Designing a minibinder for an Lcl C-terminal domain

This site poses a problem of mixed chemistry. Nonpolar side chains lie among polar and charged groups and an exposed strand backbone, so a binder must cover the greasy parts while replacing the hydrogen bonds that water would otherwise supply. The target is an Lcl C-terminal domain-containing protein from an uncultured Sulfurovum species. All structures and binding outcomes here are computational predictions, not assay results.

Target sequence: MKTILIMILACGSYLNADFSRDDANNIVSDTTTTLQWQDDNSNETETKTWQEALDYCENLTFGGSSDWRVANINELNTLIDRTKKKIAIDEKFEHVGANTVYWTSSTSIDDHKTKSWVIDFTNGIVDGKLKVEKAYVRCVKDN

Starting binder: DLYEELPDDLKKYFDGSGEQKYKIAQEFFKRAKDPNISEGEKLKNLYNAHNFAIFASETPNLPKELKEAIKELYKEIKKELKKYQ

Modelled complex:
């Protein structure tokens, strides 16, 4: 009992939720990165080509802000939670598309002209996807 | 034994240098080669190693030697991942 409490407290600041949700605005804030994330119905229902995803975030006005963008691969990686059994995303995110594949703004090393990186939240793995194919979008902004 | 809680540490390194991400990838790859872990844990470590090698490679202005080291690590990680296909 005390040993478990001490480990939780010692890991508590280490394992404290990095994410907090503003349900009124459908925004998830990350205290570690200071980034803010869109989390509404569009993130689970709409797929876009890579260029459409870039344009969508750049044109988005959401939660009183208009400086949204597609996250780079490092930023989107911070959402991965491998302790989850089915969908490897932090539990504060309520809107995840059925296919679970999300665009990053980072072009693929394997073929930077035709592919960009995506994260497949089924298992939290990065993969290259043809820019003309469709994937889900989750916009991010600096705080 | 290393802690299984490395994922939380990884979030802190999202802004890290390409060298830091490379070292994280190396650590996950090393853990994946531990003969005493389950195949499920081996695969999780390979996924993390794979992702962090990519994160390192996407860092701007990498020194040439580091860029080559990252490429070699990525090849080895992919070789191990193919065993699970």
């Amino acid at each position: 009992m005390k040993t478990i409490l001490i480990m939780i407290l010692a890991c508590g600041s280490y394992l404290n939720a990095d994410f907090s949700r503003d349900d009124a605005n459908n925004i998830v804030s990350d205290t570690t990165t200071t980034l803010q994330w869109q989390d509404d119905n569009s993130n689970e229902t709409e797929t876009k080509t890579w260029q459409e995803a870039l344009d969508y975030c750049e044109n988005l006005t959401f939660g009183g802000s208009s400086d949204w963008r597609v996250a780079n691969i490092n930023e989107l990686n911070t959402l991965i939670d491998r302790t989850k059994k089915k969908i490897a995303i932090d539990e504060k995110f309520e809107h995840v598309g059925a296919n679970t594949v999300y665009w990053t703004s980072s072009t693929s090393i394997d073929d930077h002209k035709t592919k960009s990186w995506v994260i497949d939240f089924t298992n939290g793995i990065v993969d290259g996807k043809l820019k003309v194919e469709k994937a889900y979008v989750r916009c991010v902004k600096d705080n | 034994d290393l802690y299984e809680e490395l994922p939380d540490d990884l979030k802190k390194y999202f802004d890290g240098s390409g060298e830091q991400k490379y070292k994280i990838a190396q650590e996950f790859f090393k853990r994946a080669k531990d003969p005493n872990i389950s195949e499920g844990e081996k695969l999780k470590n390979l996924y993390n190693a794979h992702n962090f090698a990519i994160f390192a490679s996407e860092t701007p202005n990498l020194p040439k030697e580091l860029k080559e080291a990252i490429k070699e690590l990525y090849k080895e990680i992919k070789k191990e991942l193919k065993k699970y296909q």

The 85-residue binder initially engages mostly through its third helix, which lies against the target's Ile73, Trp117, Ile125 and Val126. Every mutation is in the binder, and each mutant is built from and compared with the incumbent, the best design so far.

1. What do Glu5Lys and Ile54Ala do? The mutant underperforms in silico and cannot be placed reliably on the target. Loop residue Glu5 has no steady contact, whereas Ile54 in helix 3 rests on target Trp117 and Val126. Alanine probably leaves that nonpolar patch poorly covered. The starting design stays.

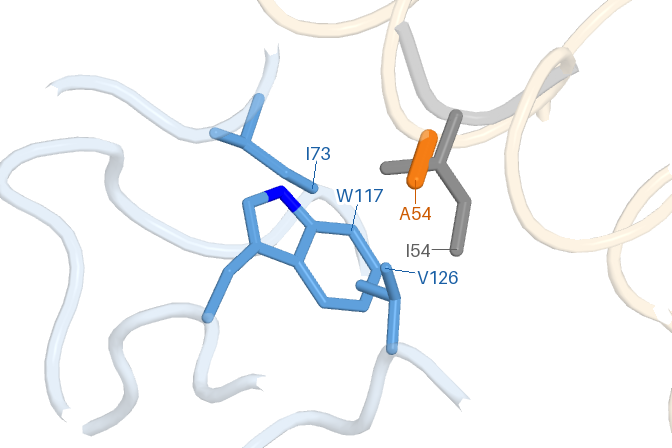
Ile54Ala near target Ile73, Trp117 and Val126, with the old side chain gray, the new one orange and target residues blue. Throughout, dashed lines are the polar contacts of just the one model drawn; the description keeps to bonds found in a majority of the models.

2. How do Asp8Glu, His50Phe and Phe55Tyr fare? They are predicted to impair binding severely, leaving no trustworthy pose, and are dropped. Asp8 has no steady partner, but His50 touches target Ile125 and hydrogen-bonds to the Val126 backbone, which a phenyl ring cannot do. Tyrosine may also bring an awkward hydroxyl to Phe55's place among target Ile73, Asn74, Asn77 and Val126.

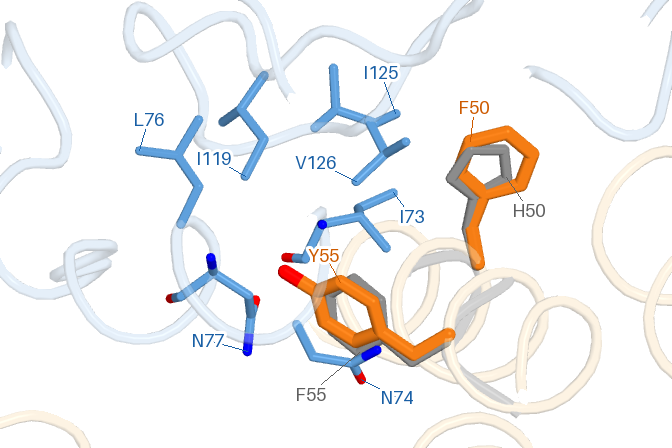
Phe55Tyr and His50Phe, laid onto the earlier pose, near target Ile73, Asn74, Asn77, Ile125 and Val126.

3. What about Asp8Tyr with His50Arg? This pair outperforms the incumbent in silico and replaces it. Arg50 gives up packing on target Ile125, keeps the Val126 backbone bond and adds a salt bridge to Asp127, a plausible source of the gain. Tyr8 has no steady contact. The pose also shifts, bringing binder Tyr74 onto target Ile109 and Asp110 while binder Glu58 loses its hydrogen bond to target Trp117.

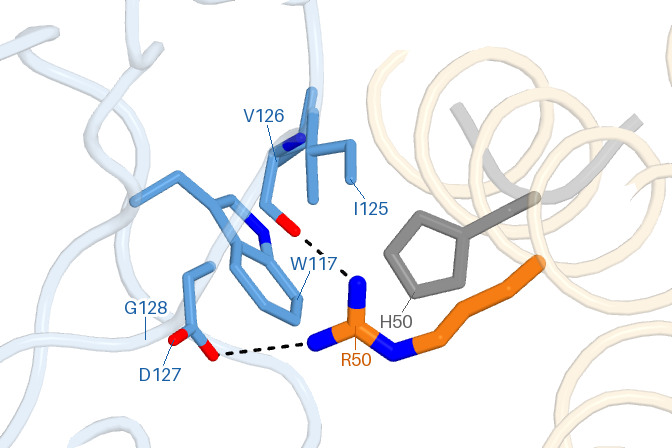
His50Arg beside target Ile125, Val126 and Asp127.

4. Do Gly16Asp and Glu27Leu help? Predicted binding suffers, so neither is kept. The pose moves, but neither the loop position 16 nor position 27 in helix 2 touches the target steadily, before or after. Contacts do not explain this result.

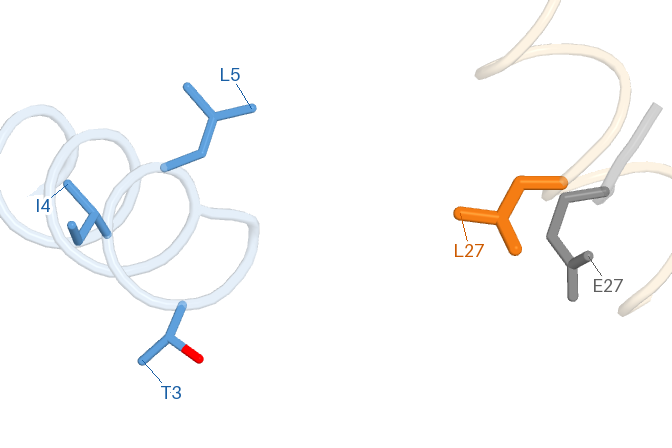
Glu27Leu with target Thr3, Ile4 and Leu5.

5. What follows from Lys21His, Lys23Glu and Glu27Asp in helix 2? The mutant underperforms badly in silico, has no dependable pose and is discarded. Only Lys21 has a steady contact, a hydrogen bond to target Asn74 that the shorter histidine may be unable to reach.

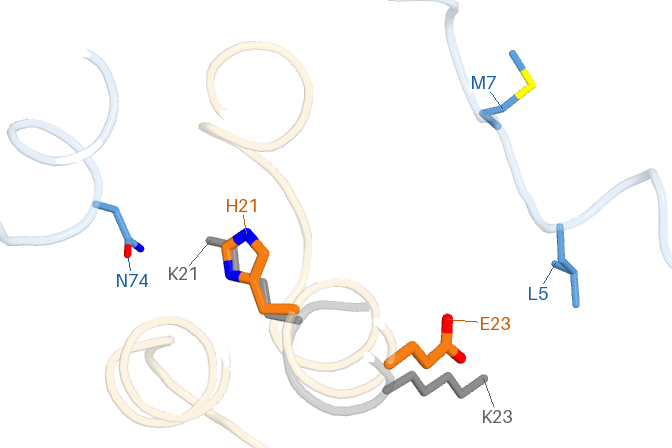
Lys21His and Lys23Glu with target Leu5, Met7 and Asn74.

6. How do Ile24Leu and Phe55Val compare? They are predicted to impair binding greatly, with placement uncertain, and the incumbent stands. Ile24 makes no steady contact. Phe55 spans target Ile73, Asn77 and Val126, and valine is probably too small to do so. Its branching also suits a helix less well.

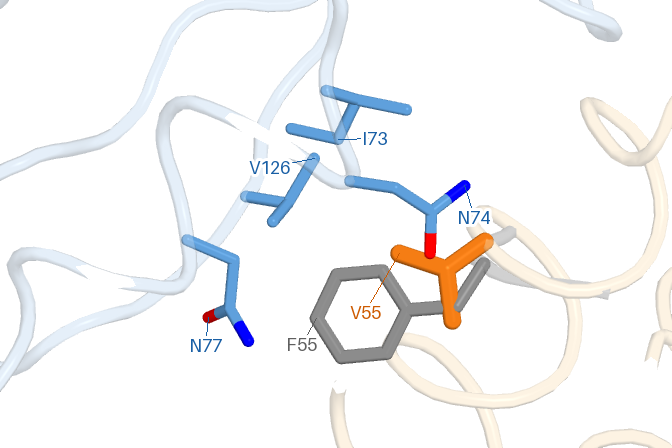
Phe55Val, laid onto the earlier pose, near target Ile73, Asn74, Asn77 and Val126.

7. What comes of Leu10Gly, Lys12Glu and Glu58Gln? The trio is predicted to improve binding and is carried forward. In a shifted pose, Gln58 keeps glutamate's contacts with target Ile73 and Ser106, adds Trp117 and hydrogen-bonds to the Thr107 backbone. A neutral amide may suit these uncharged neighbors better. In helix 1, Gly10 now grazes target Asn77 and Thr78, while position 12 still has no partner. No mutation can be credited alone.

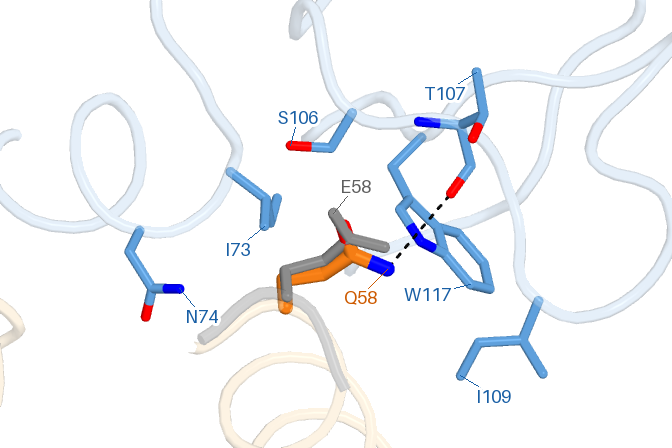
Glu58Gln among target Ile73, Ser106, Thr107 and Trp117.

8. Where do Asp1Met and Lys78Glu lead? To a mutant that underperforms heavily in silico, lacks a reliable pose and is set aside. Asp1 only brushes target Lys84 and Lys85. Lys78 in helix 4 forms a salt bridge with target Asp110, so reversing its charge likely turns attraction into repulsion.

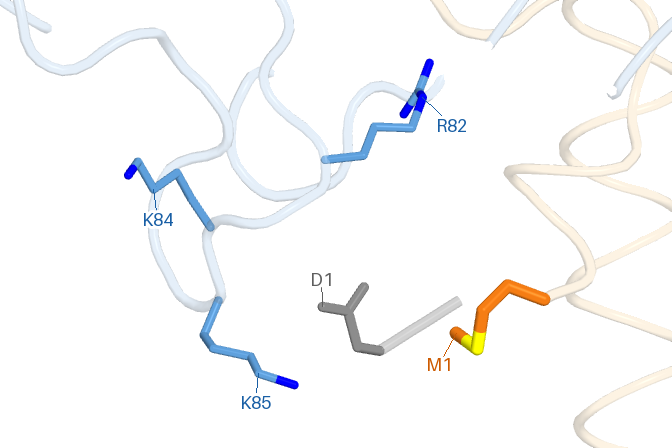
Asp1Met, laid onto the earlier pose, near target Arg82, Lys84 and Lys85.

9. What happens with Lys11Ile and Glu12Lys? Predicted binding is much impaired, and both are rejected. Lys11 lies against target Phe19, Thr32 and Thr78 and pairs with Asp30. In the altered pose, Ile11 meets target Tyr14 and Leu15 instead, and Lys12 also reaches Tyr14. These contacts apparently do not make up for what is lost.

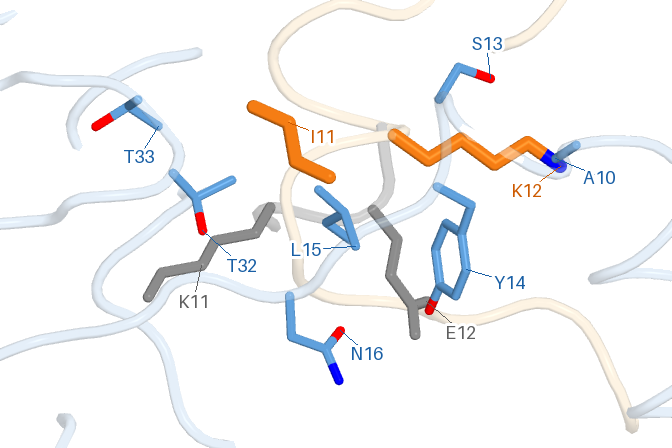
Lys11Ile and Glu12Lys near target Tyr14, Leu15 and Thr32.

10. How does Phe14Gln with Glu27Tyr perform? It underperforms by a wide margin in silico and is not retained. Phe14 in helix 1 nestles among target Thr33, Asn74, Glu75 and Thr78, whereas glutamine keeps only Thr78, suggesting that the broad ring matters. The pose shifts and binder Lys11 loses its salt bridge. Position 27 remains without steady contact.

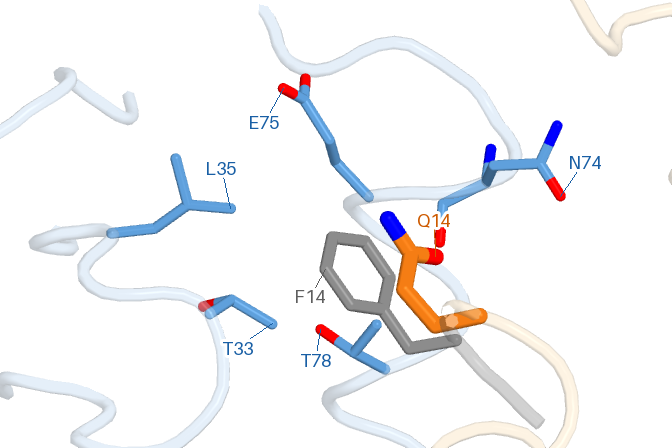
Phe14Gln among target Thr33, Asn74, Glu75 and Thr78.

11. What is the effect of Ile24Val, Glu27Lys and Tyr74Met? They are predicted to impair binding sharply and yield no credible pose, so the incumbent remains. Of the three, only Tyr74 in helix 4 engages the target steadily, covering Ile109, Asp110 and Trp117 and hydrogen-bonding to Asp110. Methionine lacks both ring and hydroxyl, which may explain the loss.

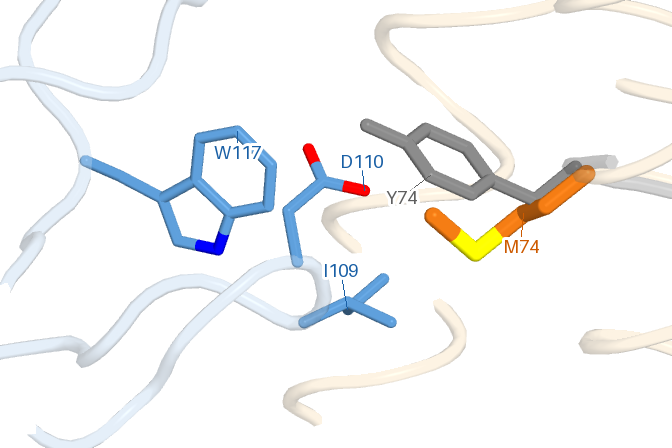
Tyr74Met, laid onto the earlier pose, near target Ile109, Asp110 and Trp117.

12. Do Glu12Arg and Phe55Met change things? The pair underperforms in silico and is dropped. Met55 keeps its backbone bond to target Asn74 and touches Asn74 and Asn77, but loses the nonpolar Ile73 and Val126, perhaps because it lacks phenylalanine's breadth. As the pose moves, Arg12 reaches target Tyr14 and Asn16, and binder Lys11 leaves target Phe19, Asp30 and Thr32.

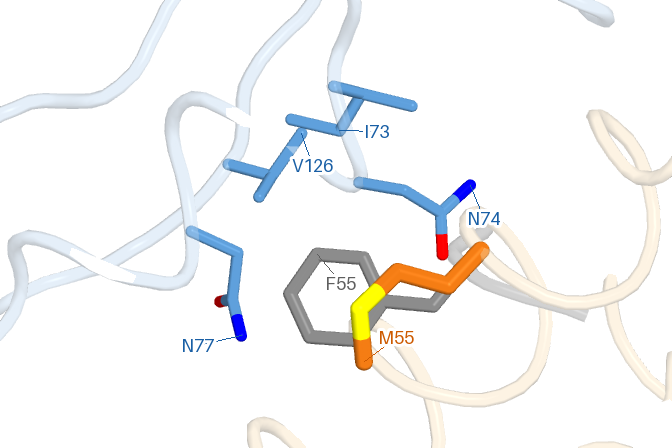
Phe55Met near target Ile73, Asn74, Asn77 and Val126.

13. How do Gly10Tyr and Arg50Gln turn out? A large impairment in binding is predicted, and neither is kept. Tyr10, despite its bulk, only skims target Thr78. Gln50 preserves the bond to the target's Val126 backbone but loses the Asp127 salt bridge, which suggests that positive charge is useful here.

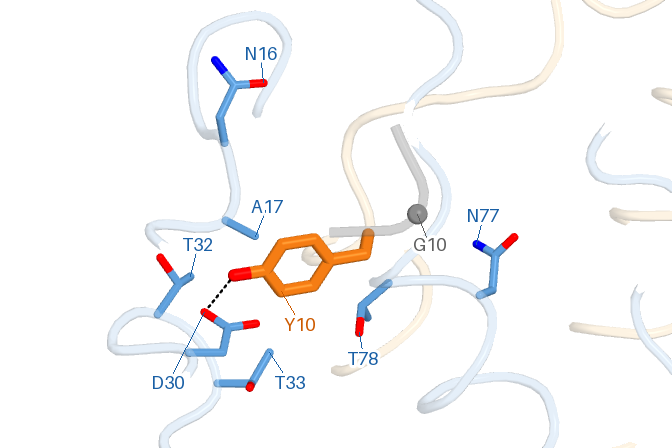
Gly10Tyr near target Asn77 and Thr78.

14. And Lys11Arg with Ile54Met? This mutant underperforms markedly in silico, with no convincing placement, and is discarded. Both mutations keep the general chemistry but change the shape. Arginine may fit poorly by target Thr32 and Asp30, or flexible methionine may cover Trp117 and Val126 less snugly.

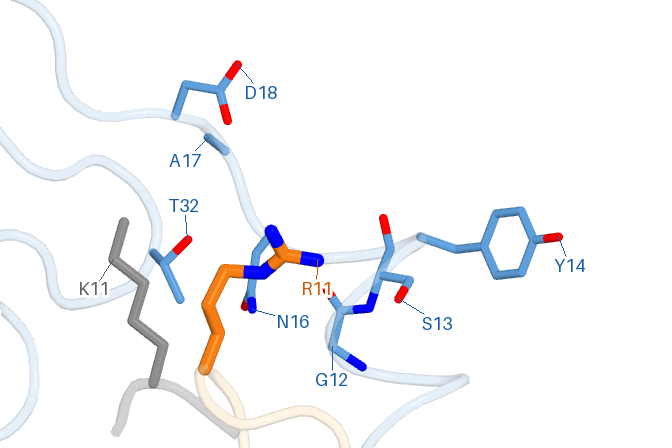
Lys11Arg, laid onto the earlier pose, near target Tyr14, Asn16 and Thr32.

15. What do Asp9Asn and Lys75Glu bring? They are predicted to improve binding, and the mutant becomes the incumbent. Loop residue 9 trades faint contact with target Asn16 and Ile80 for faint contact with Leu15, Ile80 and Asp81. The shifted pose lets binder Gly10 form a backbone hydrogen bond with target Ile80, which may help. Binder position 75, previously unengaged, now sets a negative charge near target Asp110, so the gain may come despite that mutation.

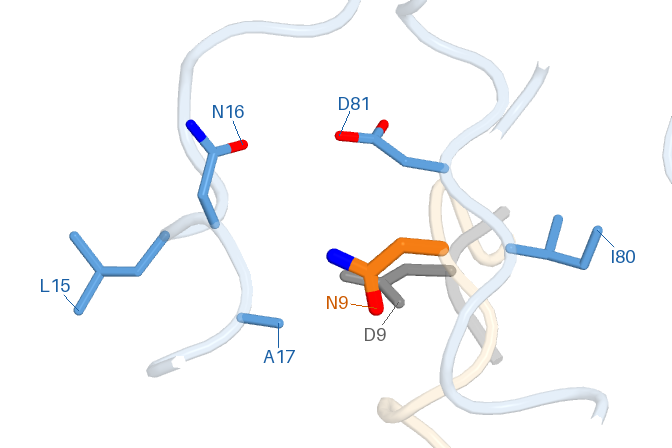
Asp9Asn near target Leu15, Asn16, Ile80 and Asp81.

16. How do Leu6Tyr and Glu12Asp measure up? They underperform in silico and are left behind. Neither position has a steady contact before or after. The pose shifts, with binder Tyr8 gaining target Arg82 and binder Gln58 losing target Ser106, but the cause is unclear.

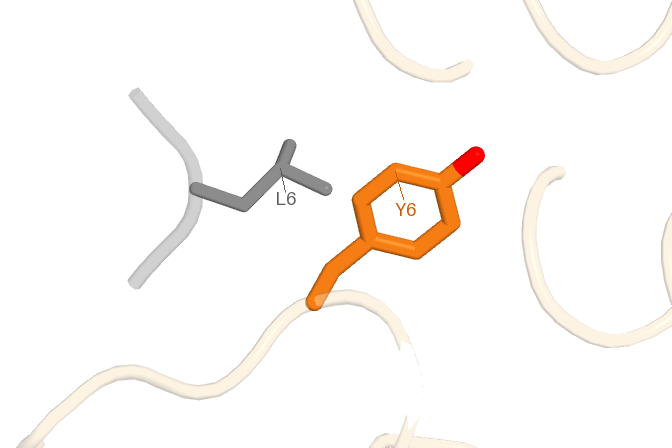
Leu6Tyr, with the old binder laid onto the new pose and no target residue close enough to draw.

17. What results from Tyr13Phe and Thr59Met? The mutant outperforms the incumbent in silico, and both mutations are kept. Tyr13 has no steady contact, but Phe13 settles against target Asn74, Asn77 and Thr78, perhaps because it has no hydroxyl to bury. Position 59 still only grazes Asn74. In the adjusted pose, binder Phe14 gains target Leu35, while Gly10 loses its backbone bond and Lys11 leaves target Phe19 and Asp30.

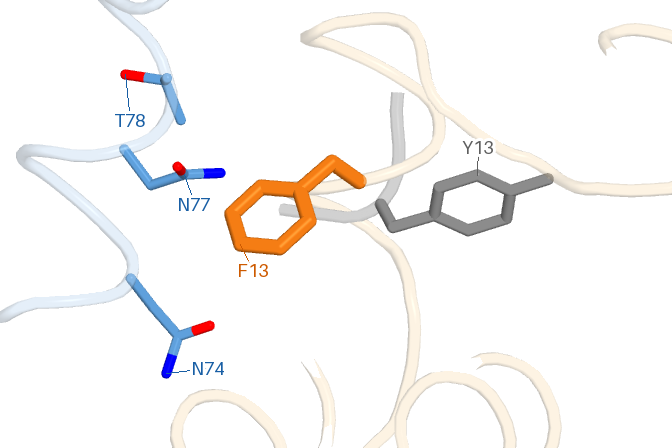
Tyr13Phe beside target Asn74, Asn77 and Thr78.

This last mutant is the best overall. It far outperforms the starting design in silico, and its interface is predicted with confidence.

Final binder: DLYEELPYNGKEFFDGSGEQKYKIAQEFFKRAKDPNISEGEKLKNLYNARNFAIFASQMPNLPKELKEAIKELYEEIKKELKKYQ

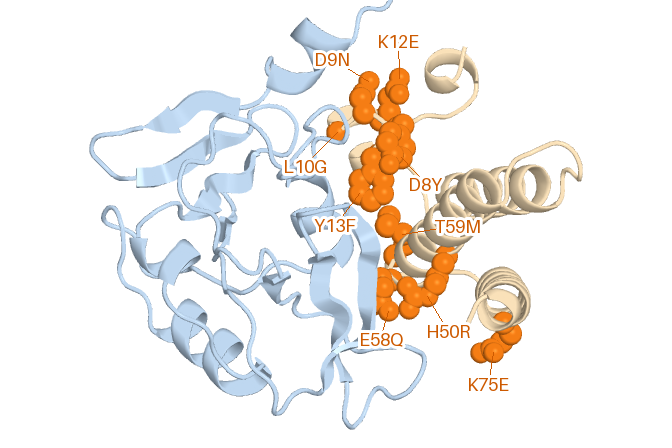
The final complex, with the target pale blue, the binder pale orange and side chains that differ from the start as orange spheres.

What does this target want? Because the mutations come in groups, individual preferences remain inferences. The predictions favor a nonpolar core, with binder Ile54 on target Trp117 and Val126, and binder Phe55 across Ile73, Asn77 and Val126. They also favor phenylalanines at binder positions 13 and 14, against the helix carrying target Asn74 to Thr78.

Around that core, the favored polar groups have specific partners. Binder Arg50 and Asn51 bond to the target's strand backbone, and Arg50 also pairs with target Asp127. Binder Tyr74 and Lys78 engage target Asp110, while binder Tyr8 and Asn48 hydrogen-bond to target Arg82. Neutral glutamine appears to suit position 58, and lysine position 11.

The predictions argue against shrinking or reshaping binder residues 54 and 55, removing the rings at 14 and 74, or giving up positive charge at 50 and 78. Even positions with no steady contact call for care, since mutations confined to them can shift the pose and weaken predicted binding.